Researcher: The surface our minibinder covers is a patch of helices and loops on a flavodoxin-like domain-containing protein from Actinomycetota.

The target sequence is MKAVVIYESRTGNTARAAQLIGAELEARGCETEVFPTRGVDLKTLAEADIAIVGTWTDGAVLFGQRPGGGGNIAKYLPMMWDKPTYGFVTYALRAGNVLRGLNTLLRSLGADMRGGLELHRKHLETDAADFADAVLSAYQPANR

The 90-residue starting binder is MSDIEKALKLIKELQKRIKKKKALSEDMIMKANKQVQKIYKSISDELKKILKKLFMLLIENMDKPSDKIRKKALKQFEKAIKQLEKEAKQ

Here is the predicted structure of the unmutated complex.
Amino acid sequence: MKAVVIYESRTGNTARAAQLIGAELEARGCETEVFPTRGVDLKTLAEADIAIVGTWTDGAVLFGQRPGGGGNIAKYLPMMWDKPTYGFVTYALRAGNVLRGLNTLLRSLGADMRGGLELHRKHLETDAADFADAVLSAYQPANR
Amino acid sequence: MSDIEKALKLIKELQKRIKKKKALSEDMIMKANKQVQKIYKSISDELKKILKKLFMLLIENMDKPSDKIRKKALKQFEKAIKQLEKEAKQ
Repeated sequence: MKAVVIYESRTGNTARAAQLIGAELEARGCETEVFPTRGVDLKTLAEADIAIVGTWTDGAVLFGQRPGGGGNIAKYLPMMWDKPTYGFVTYALRAGNVLRGLNTLLRSLGADMRGGLELHRKHLETDAADFADAVLSAYQPANR
Repeated sequence: MSDIEKALKLIKELQKRIKKKKALSEDMIMKANKQVQKIYKSISDELKKILKKLFMLLIENMDKPSDKIRKKALKQFEKAIKQLEKEAKQ
């Protein structure tokens, strides 16, 4: 199974989360590559069985939080062609509705959104492992 | 010009380039990809499948050009253009 992890990161937490998720998927037998949105390889994305797309939580709780880097995702990520996709967001205090906002954005790119998780920046290792487990337990393999 | 007509125009430009055995850049493929994104919710599932296969062939042609891949892409272009024209009238 081939997976691609794509991220937007401002301070490094989401980039680290993406690398940890990629490592957990590799440990479970997935051929996995990790890219920032501006560096995603079109062939690798096209050939992947699943995509994982993550960003950070941006904005204040009172004024509405949003997926950070949403503009870059909308600009640089290509059409997803109904690819099975999972979203993740990193957060410090609360993620709010940011995962839902990320899902809406990715659906507008044609992704088949299958789920997502919020990763707390203090528990990235544990949350990344849980996310990899959830993704692989939910995946319906056409190829083993 | 409608979004579907803009997509049709860009797809025809790529077809012409492939007919001339000219290379496609990632930027050219992405420009057409982003225009197709604008119409994705409004086109049929059949056209989605045709366009997906077309863009996968274009990526493969960019990566490993061959006459075999070029001929497959040209056949898929004809399918895509025919279906886009049909759905542009709806």

What lies in that patch?

Modeller: The target offers hydrophobic Leu42, Pro78, Met79 and Trp81, along with exposed backbone, mainly to the binder's second and third helices. All structures and binding outcomes here are computed predictions, not measurements.

Researcher: Binder Lys19, in the first helix, has no stable target contact. Explain briefly how aspartate in place of Lys19 changes binding.

Modeller: It boosts predicted binding, making this the best design so far. Asp19 has no stable contact either, but binder Glu26 gains packing against target Asp41 and a hydrogen bond to the Leu42 backbone, while binder Ile29 meets Leu42. The benefit is presumably indirect.

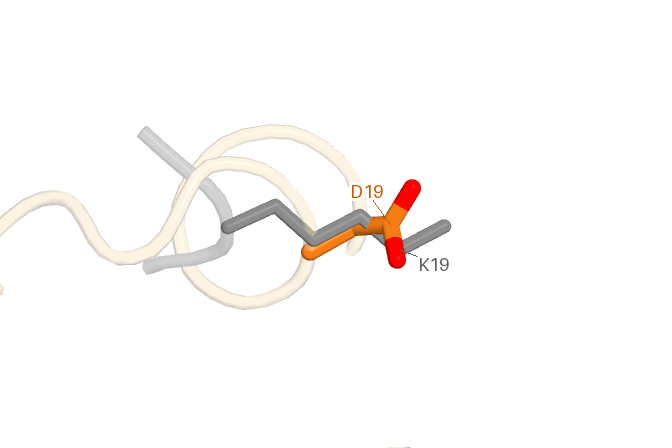
Aspartate in place of Lys19, old side chain gray and new orange; target residues, blue in other close-ups, are too distant to appear. Throughout, dashed lines are the polar contacts of just the one model drawn; the description keeps to bonds found in a majority of the models.

Researcher: Binder Lys41, in a loop, rests against target Ser108. Which way does affinity move with tyrosine in its place?

Modeller: Sharply downward, in the prediction. No reliable bound arrangement emerges, so contacts cannot explain why.

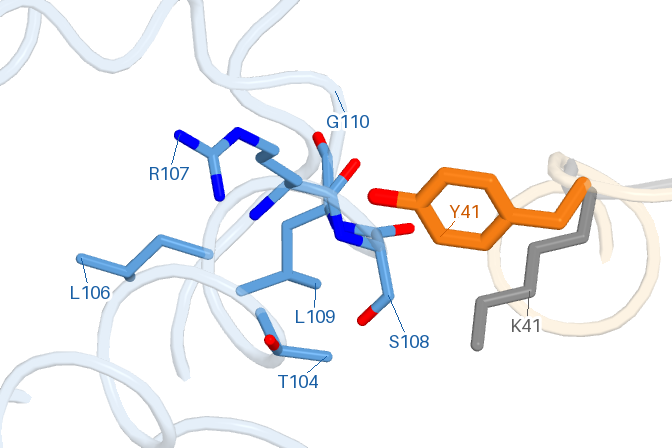
Tyrosine in place of Lys41, overlaid on the earlier pose near target Arg107, Ser108 and Gly110.

Researcher: Binder Phe55, in the third helix, touches target Trp81. Will tryptophan in place of Phe55, together with tyrosine in place of Lys41, engage the target more strongly?

Modeller: Yes, more strongly as modelled, and both mutations join Asp19 in the best design so far. Trp55 spans target Leu42, Pro78 and Trp81, while Tyr41 touches target Gly110 and hydrogen-bonds to the Arg107 backbone. Binder Gln37 gains hydrogen bonds to the target backbone at Leu77 and Pro78, though the recent gains at Glu26 and Ile29 disappear. Since the tyrosine alone fares badly, the larger ring at 55 probably secures the pose.

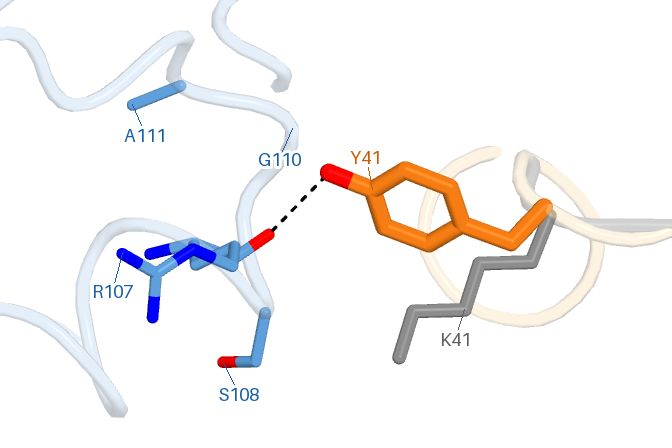
Tyrosine in place of Lys41 near target Arg107, Ser108 and Gly110, with the old binder overlaid on the new pose.

Researcher: Binder Met30, in the second helix, lies against target Leu42 and Pro78. True or false: leucine in its place strengthens binding.

Modeller: False; predicted binding gets much weaker. Leucine keeps both partners, but binder Gln37 loses its bond to Pro78. Perhaps a branched side chain fits less well than flexible methionine.

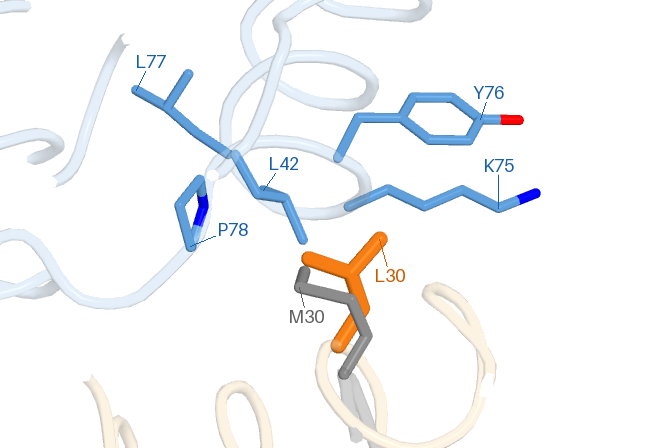
Leucine in place of Met30, near target Leu42 and Pro78.

Researcher: Binder Asn33 touches target Pro78 and Met79, bonding to the latter's backbone, and binder Ile59 touches target Leu42 and Lys43. With serine in place of Asn33 and valine in place of Ile59, does the mutant retain less affinity than the best design so far?

Modeller: Yes, it is predicted to retain less. Val59 keeps both partners, and Ser33 keeps the hydrogen bond but loses the packing. Smaller side chains may loosen the fit.

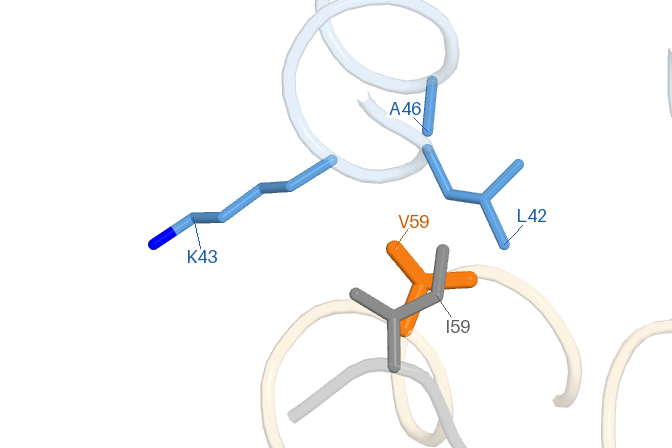
Valine in place of Ile59 in the double mutant, near target Leu42, Lys43 and Ala46.

Researcher: What is the expected outcome of valine in place of Ile59 alone?

Modeller: Probably diminished binding. Here valine touches target Lys43 but misses Leu42, suggesting that isoleucine's extra carbon gives useful reach from the third helix.

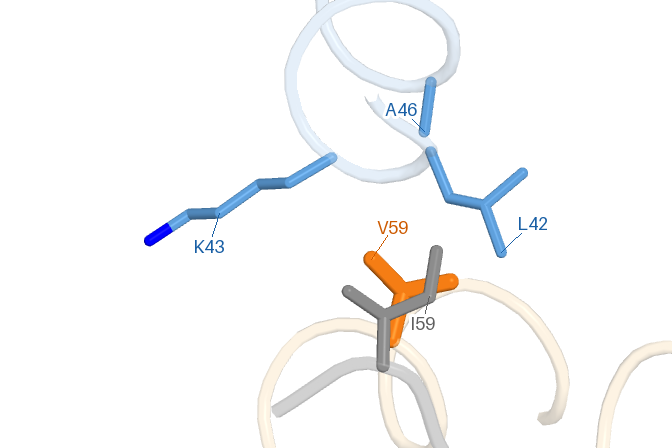
Valine in place of Ile59, near target Leu42, Lys43 and Ala46.

Researcher: Binder Lys52 and Trp55 both touch target Trp81. How does binding change with phenylalanine in place of Lys52 and arginine in place of Trp55?

Modeller: Predicted binding erodes severely, and no dependable pose emerges. Putting a charge against the hydrophobic patch is a plausible cause, though neither mutation is isolated.

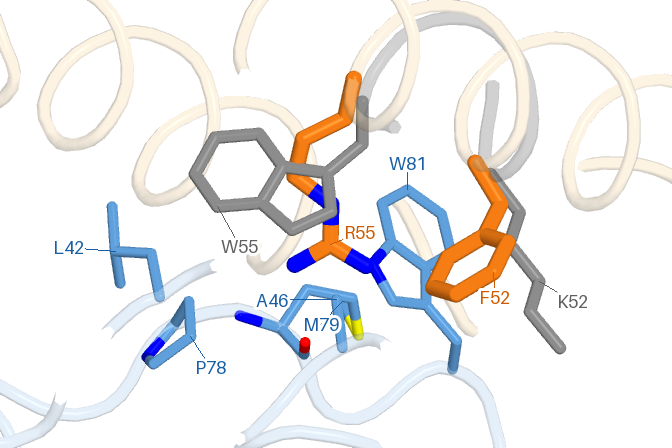
Phenylalanine in place of Lys52 and arginine in place of Trp55, overlaid on the earlier pose near target Leu42, Pro78 and Trp81.

Researcher: Where does affinity move with serine in place of Met30, beside target Leu42 and Pro78, and arginine in place of Lys52, beside target Trp81?

Modeller: Far downward, by prediction, with the binder's placement uncertain. Small, polar serine probably cannot replace methionine's packing, but the arginine may also contribute.

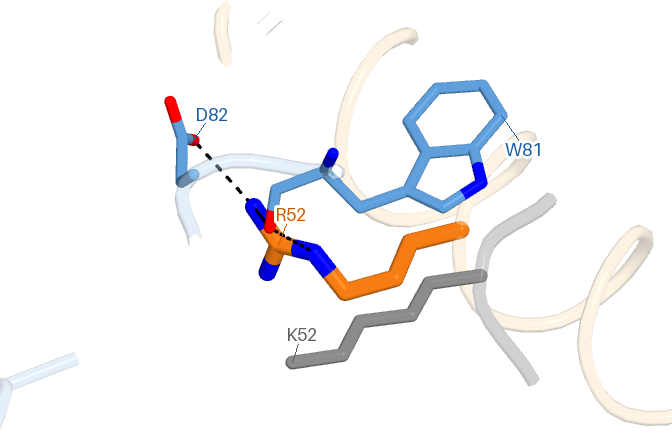
Arginine in place of Lys52, near target Trp81 and Asp82.

Researcher: Binder Tyr40, in the second helix, contacts target Met79, Trp81, Asp82 and Gly110, hydrogen-bonding to Asp82. Will valine in its place give a stronger hold?

Modeller: No, a much weaker one is predicted. Valine retains only Met79, and binder Gln37 loses its bonds to the target backbone. The ring's breadth and its hydroxyl likely both matter.

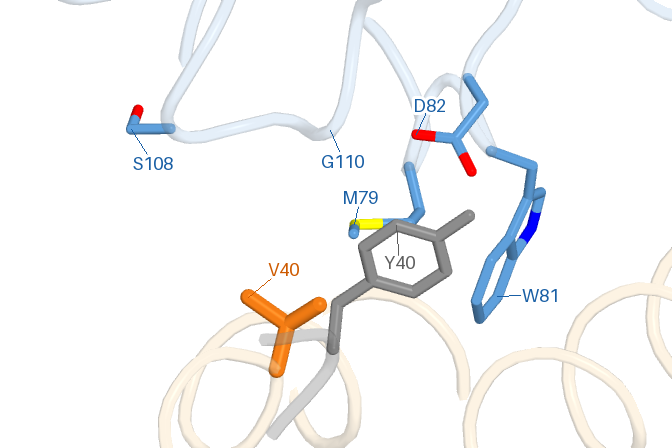
Valine in place of Tyr40, near target Met79, Trp81 and Asp82.

Researcher: Binder Glu26 touches target Leu42, and Gln37 touches target Met79 besides making those backbone bonds. True or false: aspartate in place of Glu26 with arginine in place of Gln37 strengthens binding.

Modeller: False; computed binding weakens greatly. Asp26 loses stable contact. Arg37 bonds to the target backbone at Ala74 and Leu77, while binder Lys34 loses those same bonds, so arginine may merely displace a neighbour.

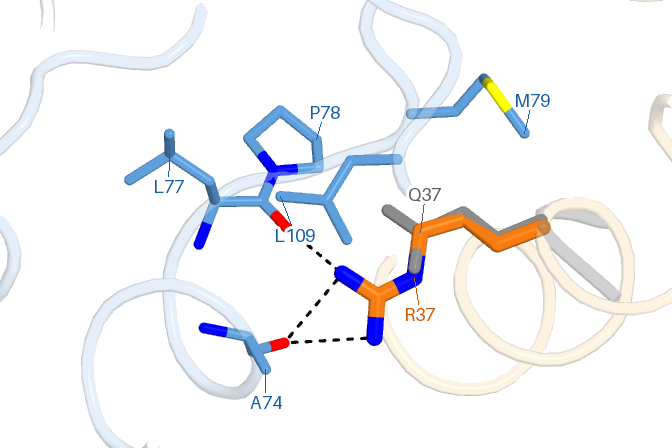
Arginine in place of Gln37, near target Ala74, Leu77 and Met79.

Researcher: Binder Lys34 also leans on target Lys75, and binder Met56 on target Ala46. Does phenylalanine in place of Lys34 with leucine in place of Met56 leave less affinity?

Modeller: Yes, far less as modelled. Phe34 keeps the Lys75 contact, and Leu56 only grazes Ala46. Phenylalanine's ring cannot donate lysine's hydrogen bonds, which probably explains part of the loss.

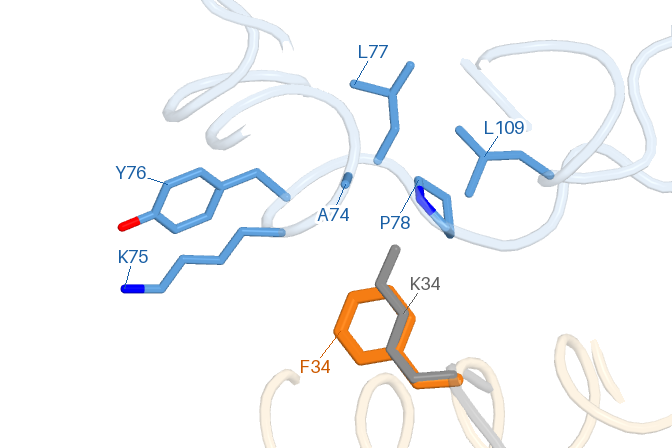
Phenylalanine in place of Lys34, near target Ala74, Lys75 and Leu77.

Researcher: Binder Trp55 and Ile59 share target Leu42. What is expected from phenylalanine in place of Trp55 and leucine in place of Ile59?

Modeller: Probably greatly diminished binding. Phe55 keeps only target Trp81, and Leu59 only Leu42. Together they seem to cover too little of the patch.

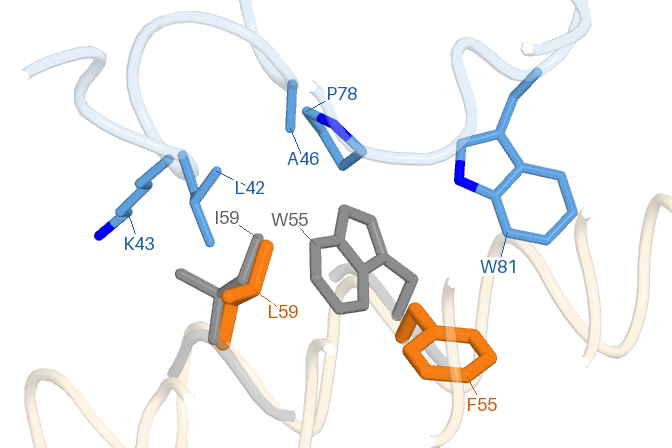
Phenylalanine in place of Trp55 and leucine in place of Ile59, near target Leu42, Lys43, Pro78 and Trp81.

Researcher: Explain how arginine in place of Lys34, which bonds to target Ala74 and Leu77, changes binding.

Modeller: It erodes predicted binding badly. Arg34 bonds to the target's Lys75 backbone instead, and binder Gln37 loses its backbone bonds. Positive charge apparently needs lysine's geometry here.

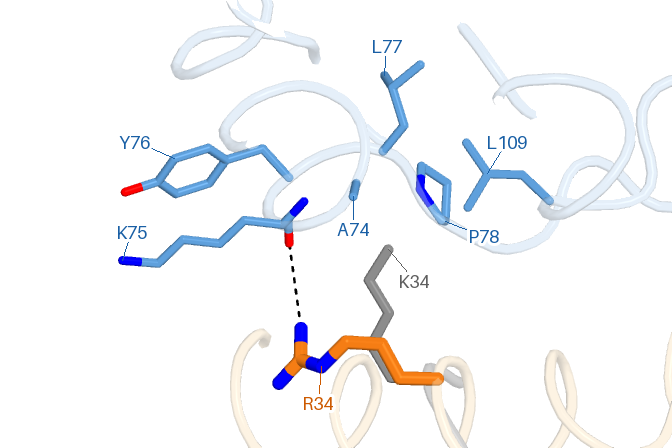
Arginine in place of Lys34, near target Ala74, Lys75 and Leu77.

Researcher: In the third helix, Lys48 brushes target Trp81 and Met56 meets target Ala46. Which direction does affinity take with serine in place of Lys48 and arginine in place of Met56?

Modeller: Steeply downward, the prediction says. Both new residues only skim those partners. Binder Lys52 gains a bond to the Trp81 backbone, but Gln37 loses its backbone bonds. Charged arginine may suit nonpolar Ala46 poorly, though serine could share the blame.

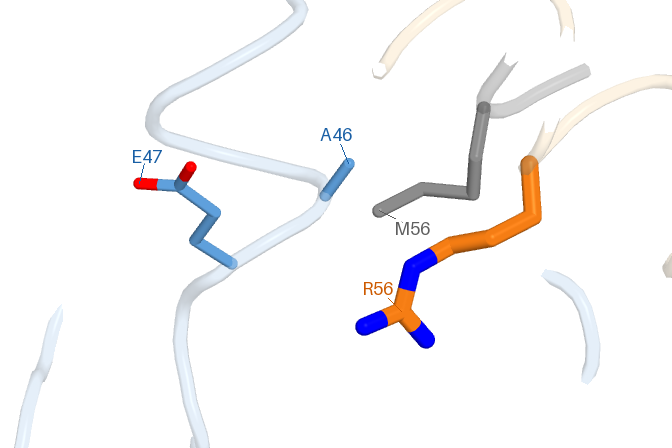
Arginine in place of Met56, near target Ala46 and Glu47.

Researcher: Will tryptophan in place of Lys34, the hydrogen-bond donor to target Ala74 and Leu77, engage more strongly?

Modeller: No, far less strongly as computed. Trp34 scarcely reaches target Ala74, Lys75 and Leu77, binder Gln37 switches to the target's Ser108 backbone, and Trp55 loses target Leu42. The bulky ring may shift the interface.

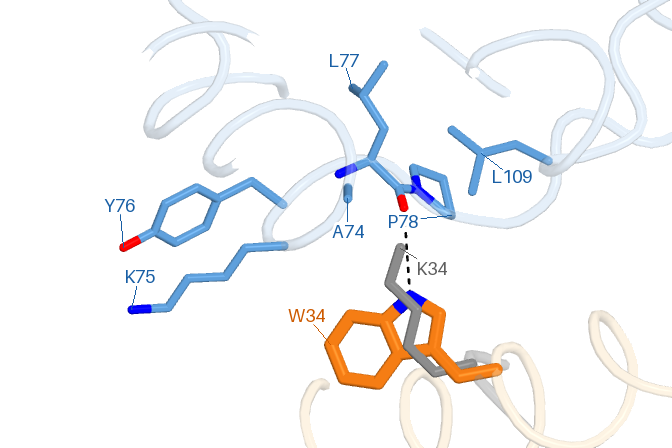
Tryptophan in place of Lys34, near target Ala74, Lys75 and Leu77.

Researcher: Binder Asn33 and Tyr40 hydrogen-bond to target Met79 and Asp82, respectively. True or false: valine in place of Asn33 with glutamine in place of Tyr40 strengthens binding.

Modeller: False; predicted binding is much weaker, with no trustworthy pose to inspect. Removing a hydrogen-bonding amide at 33 and an aromatic ring at 40 plausibly costs too much.

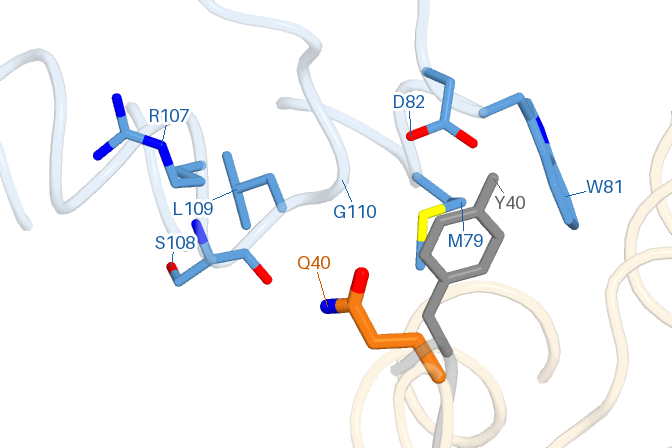
Glutamine in place of Tyr40, overlaid on the earlier pose near target Met79, Trp81 and Asp82.

Researcher: Binder Lys34 and Tyr41 both bond to target backbone, the latter at Arg107. Does a mutant with tyrosine in place of Lys34 and glutamine in place of Tyr41 retain less affinity?

Modeller: Yes, much less is predicted. Tyr34 makes no lasting contact, Gln41 only brushes target Arg107 and Ser108, and binder Gln37 and Tyr40 lose their hydrogen bonds. The polar network seems to unravel.

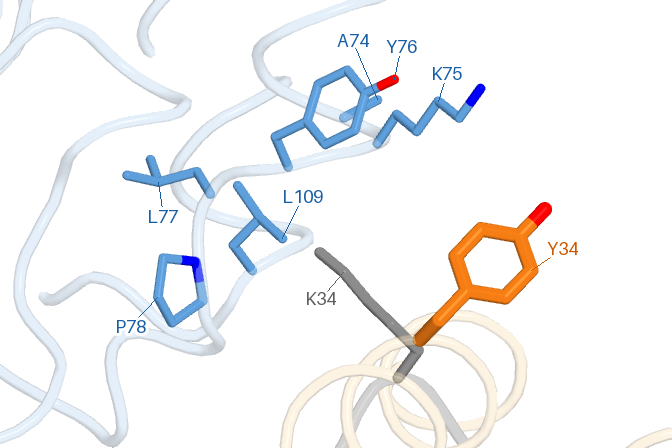
Tyrosine in place of Lys34, near target Ala74, Lys75 and Leu77.

Researcher: What is expected from arginine in place of Lys48, which just grazes target Trp81?

Modeller: Probably unchanged binding, so Lys48 stays. Arginine makes the same glancing contact and keeps the charge, which likely explains the tolerance.

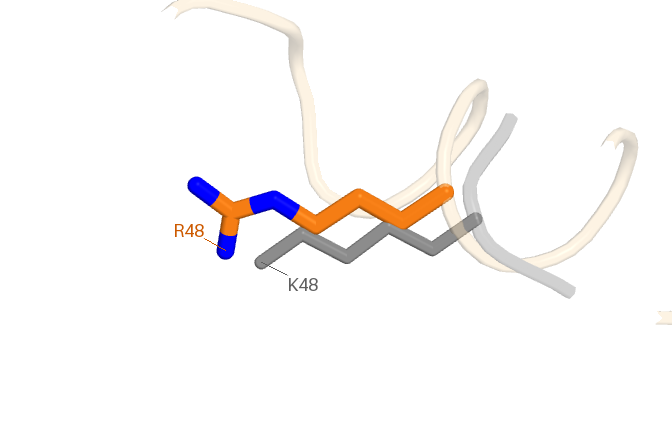
Arginine in place of Lys48, with no target residue near enough to draw.

Researcher: Binder Gln37 bonds to target Leu77 and Pro78, and Tyr41 to target Arg107. How do glutamate in place of Gln37 and leucine in place of Tyr41 change binding?

Modeller: They erode modelled binding heavily. Glu37 rests against target Met79 and Leu109 without those bonds, and Leu41 has no stable contact. Neither side chain normally donates hydrogen bonds, a likely reason.

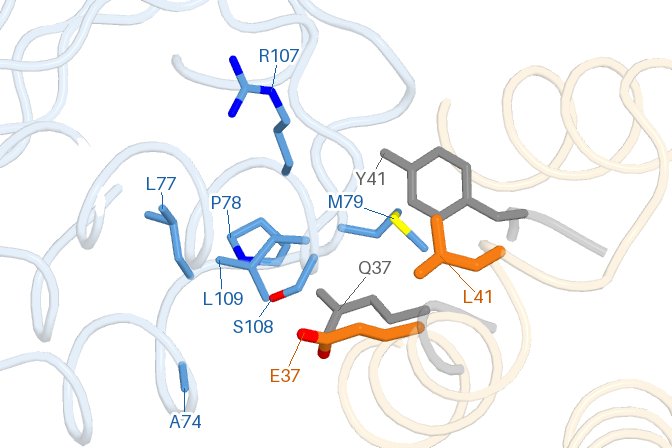
Glutamate in place of Gln37 and leucine in place of Tyr41, near target Leu77, Pro78, Met79 and Arg107.

Researcher: Which design is best overall?

Modeller: The one with aspartate in place of Lys19, tyrosine in place of Lys41 and tryptophan in place of Phe55. It is predicted to bind far better than the start, with a confidently modelled interface.

Its sequence is MSDIEKALKLIKELQKRIDKKKALSEDMIMKANKQVQKIYYSISDELKKILKKLWMLLIENMDKPSDKIRKKALKQFEKAIKQLEKEAKQ

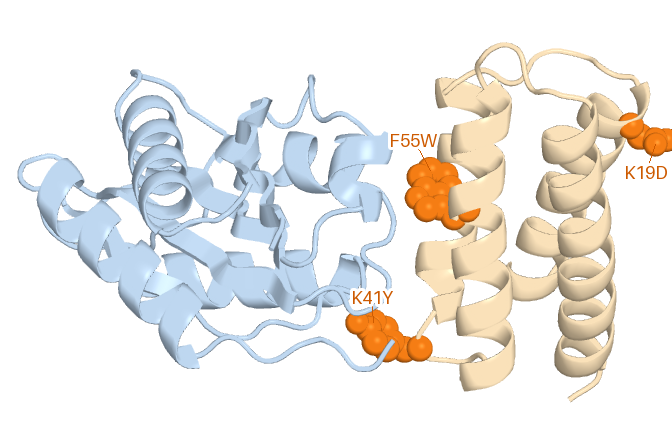
The final complex, target pale blue and binder pale orange, with the changed side chains Asp19, Tyr41 and Trp55 as orange spheres.

Researcher: What does this target want from a binder?

Modeller: The predictions favor broad hydrophobic cover over target Leu42, Pro78 and Trp81, supplied by binder Trp55, flexible Met30 and Ile59, with binder Tyr40 bridging target Met79, Trp81 and Asp82. They also favor well-placed hydrogen bonds to the target backbone from binder Lys34, Asn33 and Gln37, though the evidence for the latter two comes from paired mutations. Tyr41 is favored only alongside Trp55, and Asp19 seems to help indirectly.

They argue against shrinking binder positions 40 or 59, putting leucine at 30, or replacing Lys34 with an aromatic residue or even arginine. Less certainly, they disfavor arginine at 55 or 56 and changes that pull Gln37 away from the backbone of target Leu77 and Pro78.